# Tuning an antibody against an ArsR-type protein

The target is an HTH arsR-type domain-containing protein: MLEAETTDSLSKLFKVLGDPTRIKILWALNVHDLCVLDICEVLGMTKSAVSHQLGTLKEAKLVKARREGKEVYYSLDDEHVKEIFETGIVHVSHRCKADF

The starting antibody Fv, with its heavy chain (HC) and light chain (LC) each numbered sequentially, is: VH: QITLKESGPTLVKPTQTLTLTCTFSGFSLDTSGRSLSWIRQPPGKALEWLASILVGDLKLYNPSLKSRLTVTKDTSKNQVVLTMTNMDPVDTATYYCARVELGSFAYWGQGTLVTVSS VL: DIQMTQSPSSLSTSVGDRVTITCRASQDIDDDLAWYQQKPGKAPKLLIYDATSLQSGVASRFSGSGSGTDFTFTISSLQPEDVATYFCQQHFKGLWTFGQGTKLEIK

Folding the sequences together gives this model.
């Protein structure tokens, strides 16, 4: 039985995941916690574009931020987000065992 | 105190593979935003970024040279290694190891001149 | 890719003079630009980051200005130890490219 509240939340989650740019950011954060500048370097994106996308992802509870000194670091919000992302990759990918 | 030092051969023959080592101290590659980069400078010419290694073993390569470059790290020895295949006389340059802070290269090694000659 | 063009390629001037060097980016790079000093046989030294910010330990006679595509580096009063080549560098979109350099000499 799926409650209306759960249906709405799940729908919002998949809408946010349905963007190629946000998927690339989640992939980078699946590798390691990263500051905005490292995400920019890895993805070839501007600081403003990355920060905007991180705001959307944070609002959707897909990423979280922590401050250490003058730097802000982003990570996947919890282990379930990591599992969803990894399962999605397996579903759509060729099975290349060297890449696991 | 942060230090970086390049080591490796100073003379390489055309078609050979160059291997350079950067030995660093005073920081760890475990922190995002503190990547280590290889940059070269041909005599009298502009600096050219080659490759970077970031936290999580993330790697970036100059697209024009990507097929010839490999960068790796050995955290137990505080070393980053650059390998560049199929060397040519146009690759003669001083090779630097440098550390990025907030998009700029704040710390540099002394550099090592590599001459590619028959 | 983003090309950086410096002007002039060389400059000869007197101690105490104001020195101005320009750097033009082939596209808008916001303020993602740094300036370096390089003396013969030495590695570059970072002077200015993010177009205008002075790196720690760098003399206040050095300054930077500009945003977008046109950037200026200034030495307010040239000192003998400032003889060097000066480079700009961009870090927009995660690729680093450098200007060709400006060689500064004293008459």
């Amino acid at each position: 039985m799926l409650e209306a509240e759960t249906t709405d939340s799940l729908s919002k989650l998949f809408k946010v995941l349905g963007d190629p740019t946000r998927i690339k950011i989640l992939w980078a954060l699946n590798v390691h916690d990263l500051c905005v500048l490292d995400i920019c370097e890895v993805l070839g994106m501007t600081k403003s574009a990355v920060s905007h996308q991180l705001g959307t992802l944070k609002e959707a509870k897909l990423v979280k931020a922590r401050r250490e000194g003058k730097e802000v670091y982003y990570s996947l919000d919890d282990e379930h987000v990591k599992e969803i992302f990894e399962t999605g990759i397996v579903h759509v990918s060729h099975r290349c065992k060297a890449d696991f | 105190q942060i230090t970086l030092k390049e080591s490796g051969p100073t003379l390489v023959k055309p078609t050979q593979t160059l291997t350079l080592t950067c030995t660093f101290s005073g920081f760890s590659l475990d922190t995002s935003g503190r990547s280590l980069s290889w940059i070269r400078q041909p005599p009298g010419k502009a600096l050219e970024w080659l490759a970077s290694i970031l936290v999580g073993d993330l790697k970036l390569y100059n697209p024009s040279l990507k097929s010839r470059l490999t960068v790796t790290k050995d955290t137990s020895k505080n070393q980053v290694v650059l390998t560049m295949t199929n060397m040519d006389p146009v690759d003669t340059a001083t090779y630097y190891c440098a550390r990025v802070e907030l998009g700029s290269f704040a710390y540099w090694g002394q550099g090592t001149l590599v001459t590619v000659s028959s | 890719d983003i090309q950086m063009t410096q002007s002039p390629s060389s400059l000869s001037t007197s101690v105490g003079d104001r020195v101005t060097i320009t750097c033009r980016a082939s596209q808008d790079i916001d303020d993602d630009l740094a300036w370096y000093q390089q003396k013969p046989g030495k590695a570059p030294k970072l002077l200015i980051y993010d177009a205008t910010s002075l790196q720690s330990g760098v003399a206040s006679r050095f300054s930077g200005s500009g945003s977008g595509t046109d950037f200026t580096f200034t030495i307010s009063s040239l000192q003998p130890e400032d003889v060097a080549t000066y480079f700009c560098q961009q870090h927009f979109k995660g690729l680093w490219t450098f200007g060709q350099g400006t060689k500064l000499e004293i008459k």

Every structure here, and every verdict on whether a change helps, hurts or preserves binding, is computed rather than measured.

## 1. LC K93H/W96R

In the third light-chain loop, LC K93 rests against target T46, and LC W96 against target E41, a helix residue. The double mutant is predicted to bind better and becomes the working design.

LC H93 spreads over the target's G44, M45 and T46 loop, while LC R96 forms a salt bridge with target E41. Elsewhere, HC T31 reaches target Y73 and HC L58 reaches target V42. Pairing opposite charges plausibly helps, though this mutant cannot separate the two changes.

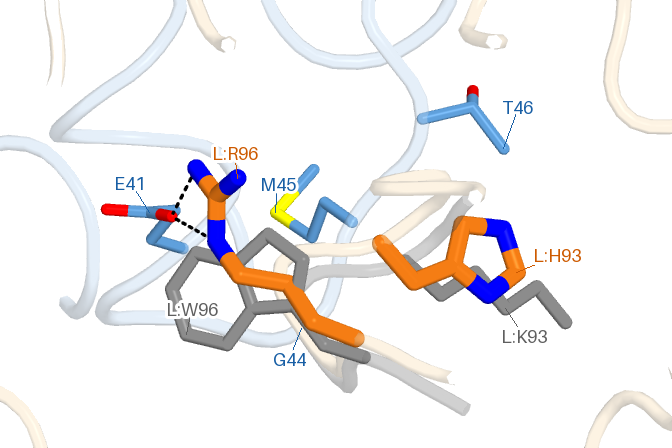
LC K93H/W96R beside target E41, G44, M45 and T46, with old side chains gray, new ones orange and target residues blue. Dashes in these pictures mark polar contacts in a single prediction; the discussion ignores those that don't recur across predictions.

## 2. HC V55H

HC V55, in the second heavy-chain loop, sits against target H32. Histidine here is predicted to be severely damaging, and valine stays.

No reliable binding arrangement emerges, so there are no new contacts to inspect. A larger, polar ring may simply fit poorly where the compact valine sits.

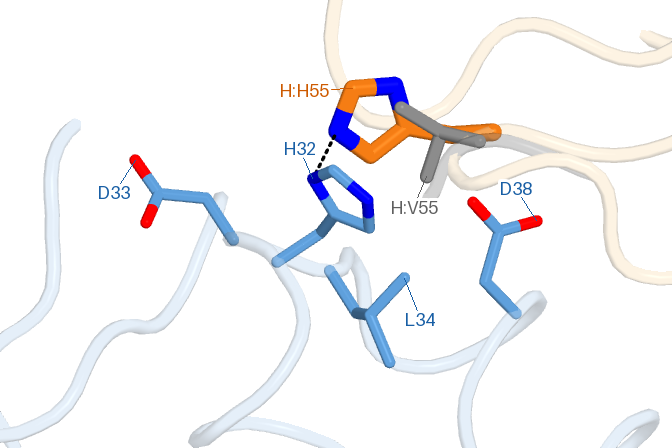
HC V55H with target H32, D33, L34 and D38.

## 3. HC S35N

HC S35, in the first heavy-chain loop, only grazes target E41. Asparagine is predicted to be tolerated, with no clear gain, and is not kept.

HC N35 hydrogen-bonds to target D38 and E41. The HC D30 backbone also bonds to target H32, and HC L102 meets target E71. Perhaps the new hydrogen bonds only repay the cost of taking polar groups out of water.

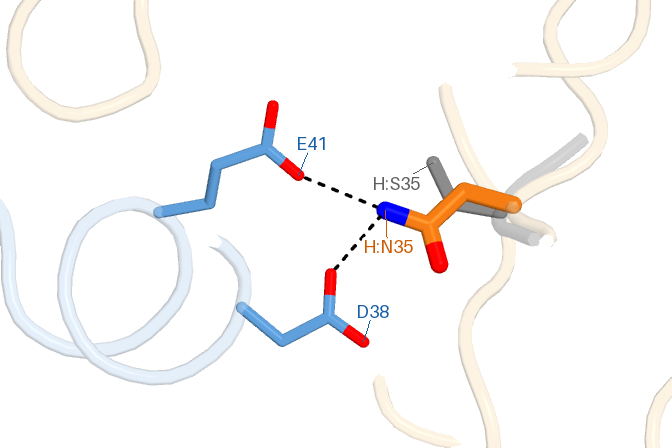
HC S35N with target D38 and E41.

## 4. HC L102M

In the working design, HC L102 of the third heavy-chain loop leans on target K70. With methionine, the modelled interaction is about as strong, and leucine remains.

HC M102 just brushes target L37 and E71. Giving up leucine's contact at no apparent cost suggests that this particular packing contributes little.

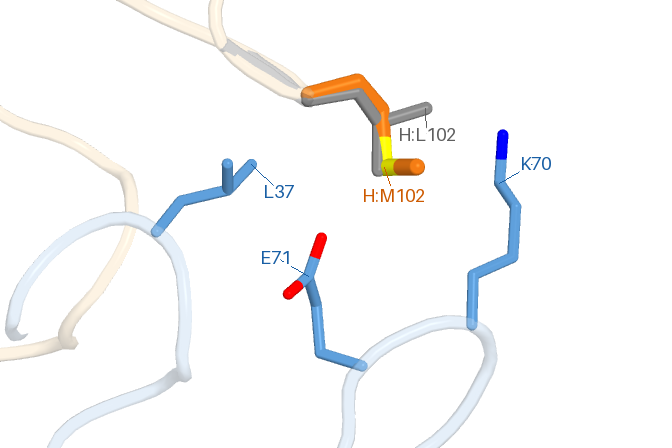
HC L102M with target L37, K70 and E71.

## 5. HC G33H

HC G33 hydrogen-bonds through its backbone to target D38, a helix residue. The histidine mutant is predicted to bind far worse and is dropped.

The complex cannot be modelled with confidence. Glycine permits close approaches and backbone angles that other residues disfavor, and this loop may need either to reach target D38.

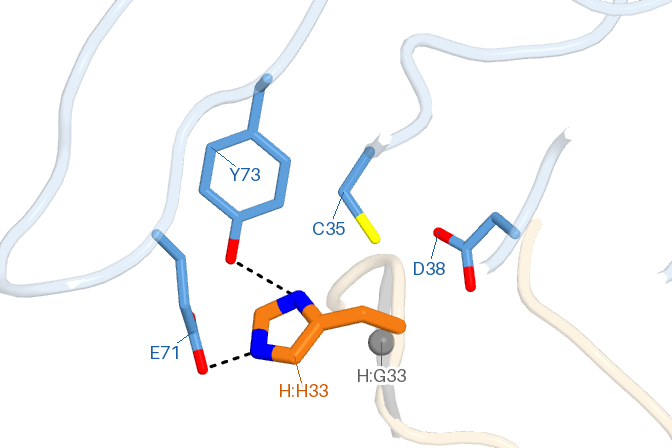
HC G33H with target C35, D38, E71 and Y73.

## 6. HC G33A/LC H93F

This mutant adds a methyl group at HC G33, the backbone partner of target D38, and puts phenylalanine in place of LC H93, which covers target G44, M45 and T46. The pair is computed to be highly unfavorable, and neither change is kept.

The antibody has no trustworthy placement on the target. Mutant 5 makes the loss of glycine the natural suspect, but the phenylalanine could also contribute.

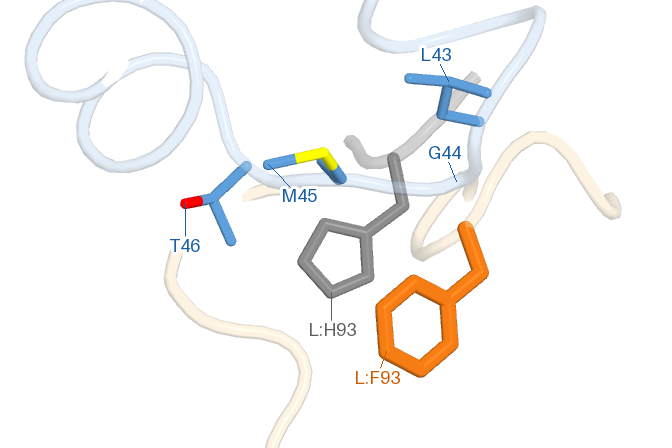
LC H93F with target L43, G44, M45 and T46.

## 7. HC L60T

HC L60, in the second heavy-chain loop, lays a hydrophobic side chain against the charged target E41. Threonine is predicted to be advantageous and joins the working design.

HC T60 still touches target E41 and now hydrogen-bonds to it. The same glutamate gains a hydrogen bond from HC S52 and contact with HC L54. A smaller residue bearing a hydroxyl probably gives the carboxylate more suitable surroundings.

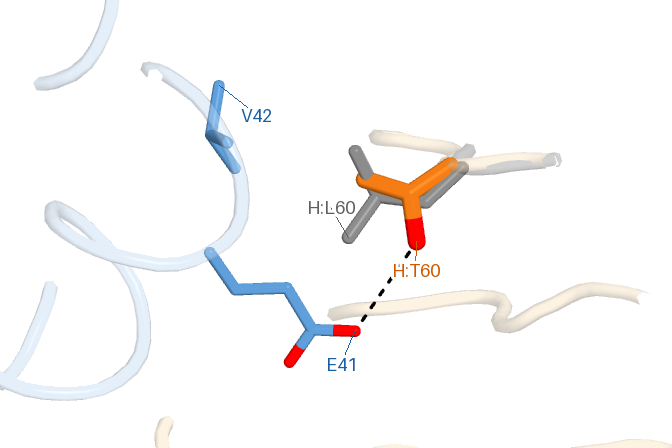
HC L60T with target E41 and V42.

## 8. LC D32E/F92L

LC D32, in the first light-chain loop, makes a salt bridge with target K47, while LC F92, in the third, lies against target T46. Changing both leaves predicted binding about level, so the working design stands.

LC E32 touches target K47 without the salt bridge, and LC L92 hardly reaches target T46. Either the original contacts matter little or the changes offset each other.

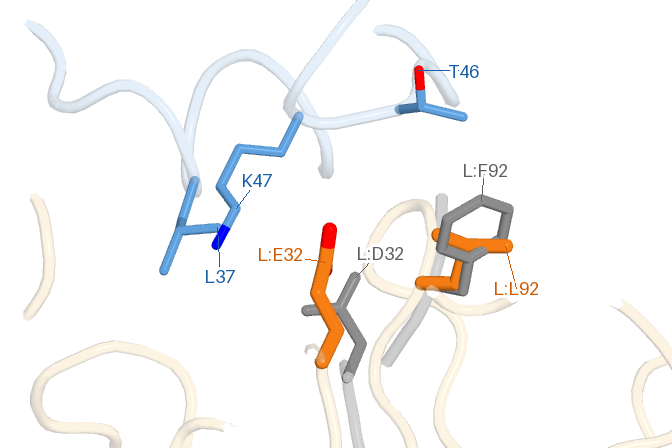
LC D32E/F92L with target L37, T46 and K47.

## 9. HC G56D

HC G56, in the second heavy-chain loop, makes only glancing contact with target V31 and H32. With aspartate, the modelled interaction gets weaker, so glycine stays.

HC D56 settles against both residues, and the HC D30 backbone bonds to target H32, but HC L58 loses target L34. A charge beside hydrophobic target V31, or a shift in the loop, may cost more than the added contacts return.

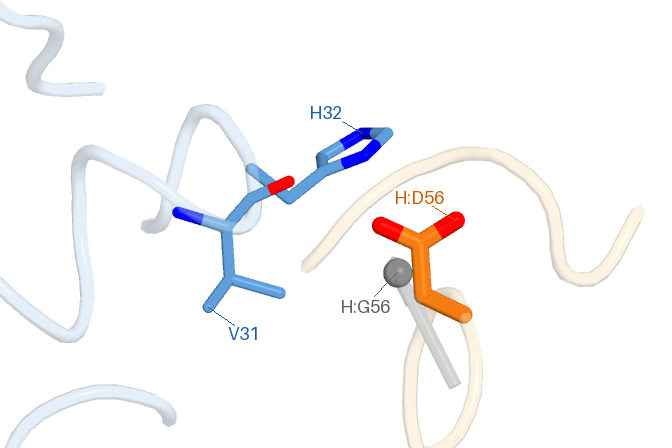
HC G56D with target V31 and H32.

## 10. LC F92Y

Tyrosine adds a hydroxyl to the ring of LC F92, which rests on target T46. The change is computed to be neutral and is not carried forward.

LC Y92 keeps the same contact, and its hydroxyl appears to find no useful partner.

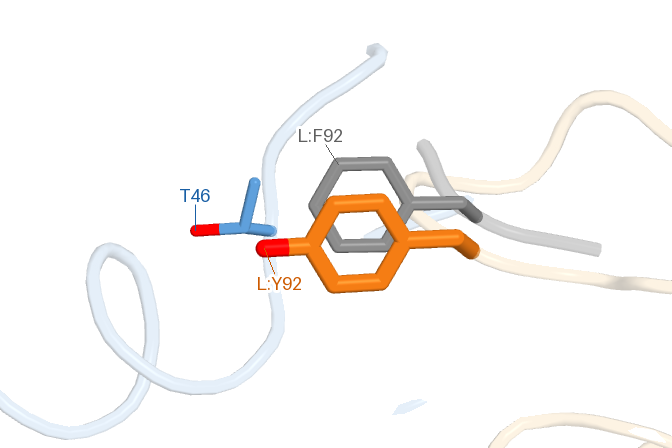
LC F92Y with target T46.

## 11. HC L54P

HC L54 lies against the target helix at D38 and E41. Proline is predicted to be very damaging, and leucine is retained.

No dependable model of the complex results. Proline restricts the backbone, lacks an amide hydrogen and has less reach than leucine, so it could both distort the second heavy-chain loop and remove packing.

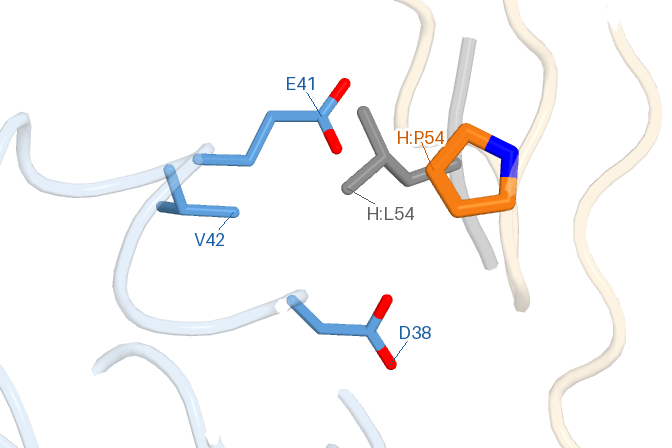
HC L54P with target D38, E41 and V42.

## 12. LC F92S

Here the LC F92 ring, still against target T46, gives way to a small polar side chain. The mutant is predicted to bind better and becomes the working design.

LC S92 scarcely meets target T46, so the contacts do not explain the gain. Tyrosine, and leucine in a pair, made no predicted difference. Serine may suit the solvent or the loop's shape better than those bulkier residues.

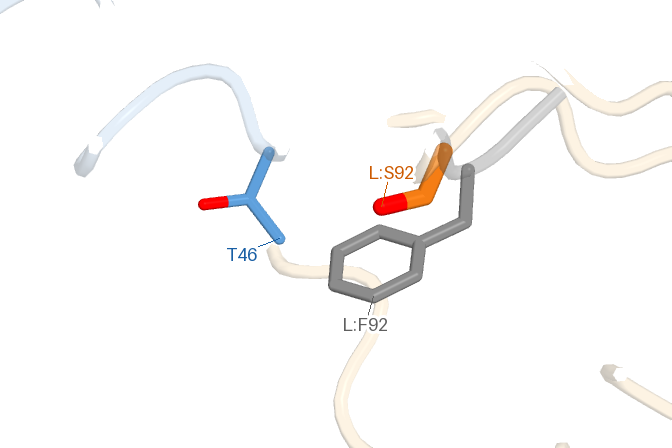
LC F92S with target T46.

## 13. HC T31V/S32F

HC T31 skims target Y73. Its neighbor HC S32 nestles against target L34 and Y73 and hydrogen-bonds to target D38 and the backbone of target C35. The double change is computed to be unfavorable and is discarded.

HC V31 has no lasting target contact. HC F32 touches target D33, L34, C35 and Y73 but lacks serine's hydrogen bonds, and HC L58 loses a contact with target W27. The missing bonds are a likely cause, though neither change is tested alone.

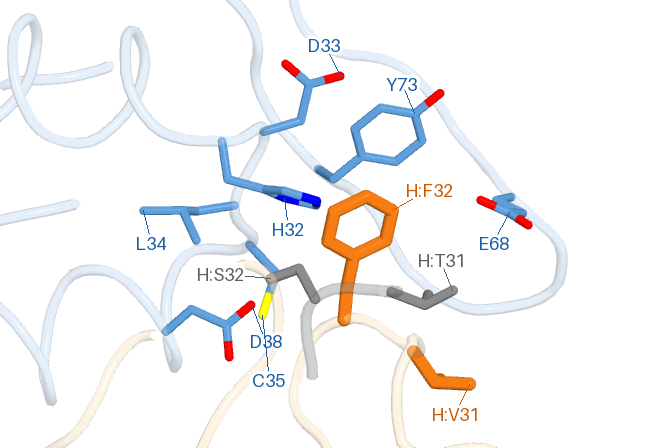
HC T31V/S32F with nearby target residues, including D33, L34, C35, D38 and Y73.

## 14. HC G33R/S52R

Arginines replace HC G33, whose backbone bonds to target D38, and HC S52, which hydrogen-bonds to target E41. The modelled interaction gets much weaker, and the working design is unchanged.

HC R33 forms salt bridges with target D33 and E68 and touches target Y73, but sits near the positively charged target R66. HC R52 bridges to target D38 and E41, and HC T60 reaches target V42. Meanwhile, HC S32 loses its hold on target L34, C35 and D38. The new charge pairs apparently cannot make up for a disrupted fit and possible repulsion.

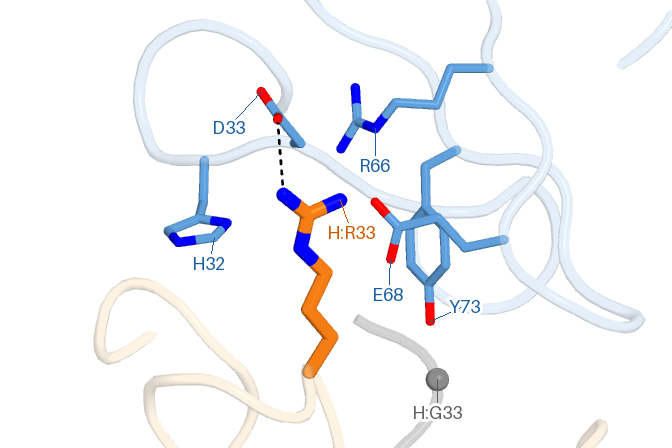
HC G33R with target H32, D33, R66, E68 and Y73, the old binder overlaid on the new pose.

## 15. HC L58F/LC H93T

HC L58 now occupies a hydrophobic patch formed by target W27, V31, L34 and V42, while LC H93 rests on target T46. The pair is predicted to be advantageous, and both changes enter the working design.

HC F58 keeps leucine's partners and adds target A28. LC T93 lies along target G44, M45 and T46. The larger ring may fill the patch better, and threonine may follow the target loop more closely, but the credit cannot be divided.

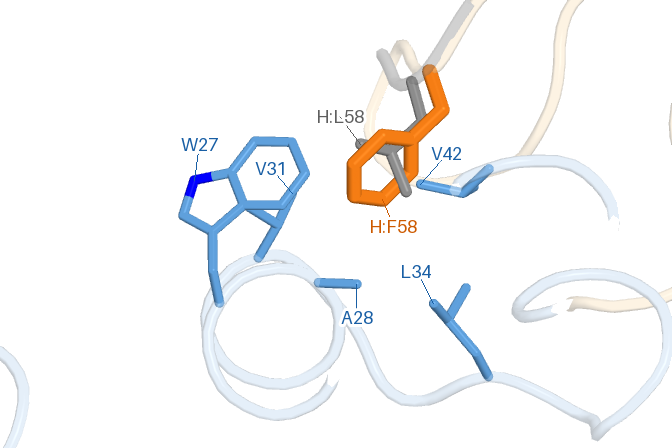
HC L58F with target W27, A28, V31, L34 and V42.

## 16. HC S52Y/F58V

This mutant enlarges HC S52, a hydrogen-bond partner of target E41, and shrinks HC F58 on the hydrophobic patch. It is predicted to bind much worse and is set aside.

Its position on the target is too uncertain to read contacts from. Tyrosine could crowd the glutamate, valine could leave the patch underfilled, or both.

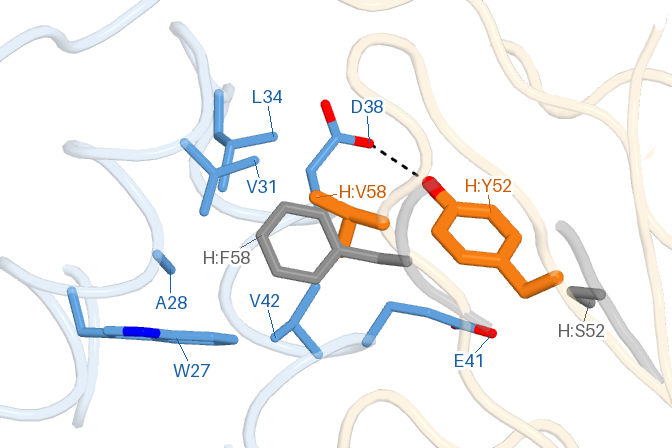
HC S52Y/F58V with target W27, A28, V31, L34, D38, E41 and V42.

## 17. HC S52N

HC S52, hydrogen-bonded to target E41, now changes alone to asparagine. This is predicted to be tolerated without improving binding, so serine stays.

HC N52 preserves the hydrogen bond and also presses against the glutamate. The position seems to accept a modestly larger residue that can do the same job.

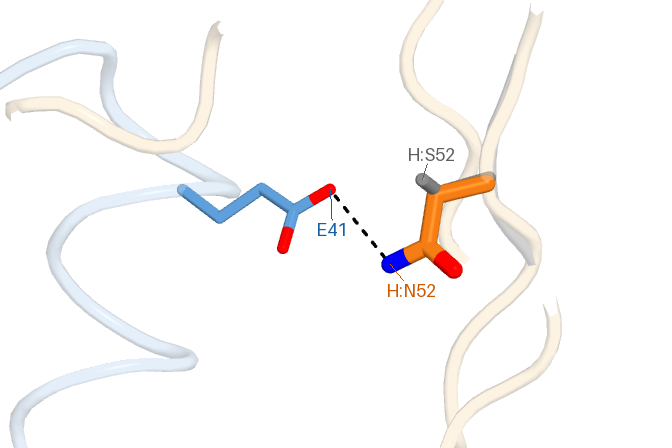
HC S52N with target E41.

## 18. LC R96W

LC R96, salt-bridged to target E41, returns to the starting tryptophan. The change is computed to be strongly unfavorable, and arginine is kept.

LC W96 touches target E41 but cannot balance its charge. HC T60 also loses its hydrogen bond to that glutamate, HC D30 its backbone bond to target H32, and HC S32 its contact with target L34. This isolates one half of mutant 1 and suggests that the arginine helps seat the heavy chain too.

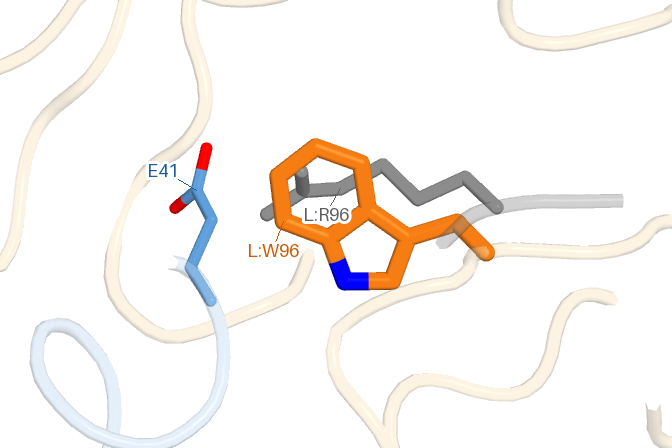
LC R96W with target E41.

## The final design

The best design is mutant 15, which is predicted to bind far better than the start. It differs from the starting antibody by HC L58F/L60T and LC F92S/K93T/W96R, and its interface is modelled with confidence.

Its sequence is: VH: QITLKESGPTLVKPTQTLTLTCTFSGFSLDTSGRSLSWIRQPPGKALEWLASILVGDFKTYNPSLKSRLTVTKDTSKNQVVLTMTNMDPVDTATYYCARVELGSFAYWGQGTLVTVSS VL: DIQMTQSPSSLSTSVGDRVTITCRASQDIDDDLAWYQQKPGKAPKLLIYDATSLQSGVASRFSGSGSGTDFTFTISSLQPEDVATYFCQQHSTGLRTFGQGTKLEIK

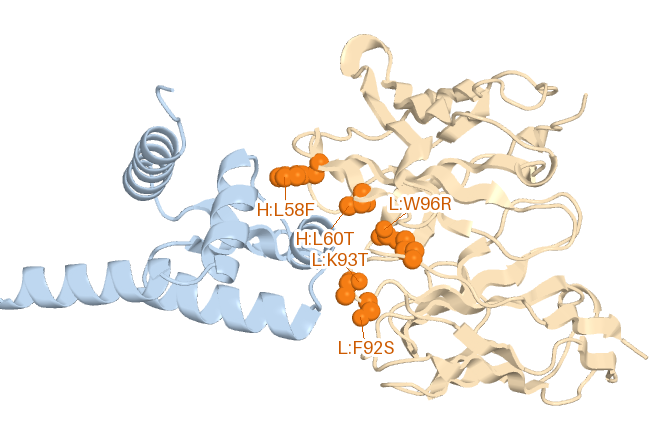
The final complex, with the target pale blue, the binder pale orange and side chains that differ from the start as orange spheres.

## What this target wants from a binder

The predictions favor surrounding target E41 with a positive charge and compact hydrogen-bond donors: arginine at LC 96, threonine at HC 60, and serine or asparagine at HC 52, with HC L54 alongside. At target D38, they favor small residues, with HC S32 bonding to it and HC G33 contributing its backbone.

The hydrophobic patch of target W27, A28, V31, L34 and V42 appears to suit phenylalanine at HC 58, and the target's G44 to T46 loop threonine at LC 93, although these were only introduced together. Serine is preferred to an aromatic ring at LC 92. LC D31 and D32 pair with target K47 in the final model, but LC 32, like HC 102, seems open to a conservative change.

The predictions argue against replacing HC G33, and against proline at HC 54, histidine at HC 55, aspartate at HC 56 and tryptophan at LC 96. Bulky residues at HC 32 and HC 52 also look risky, on the evidence of double mutants. Extra contacts alone do not ensure better predicted binding, so the favored side chains are those that match the local chemistry while leaving their neighbors' contacts intact.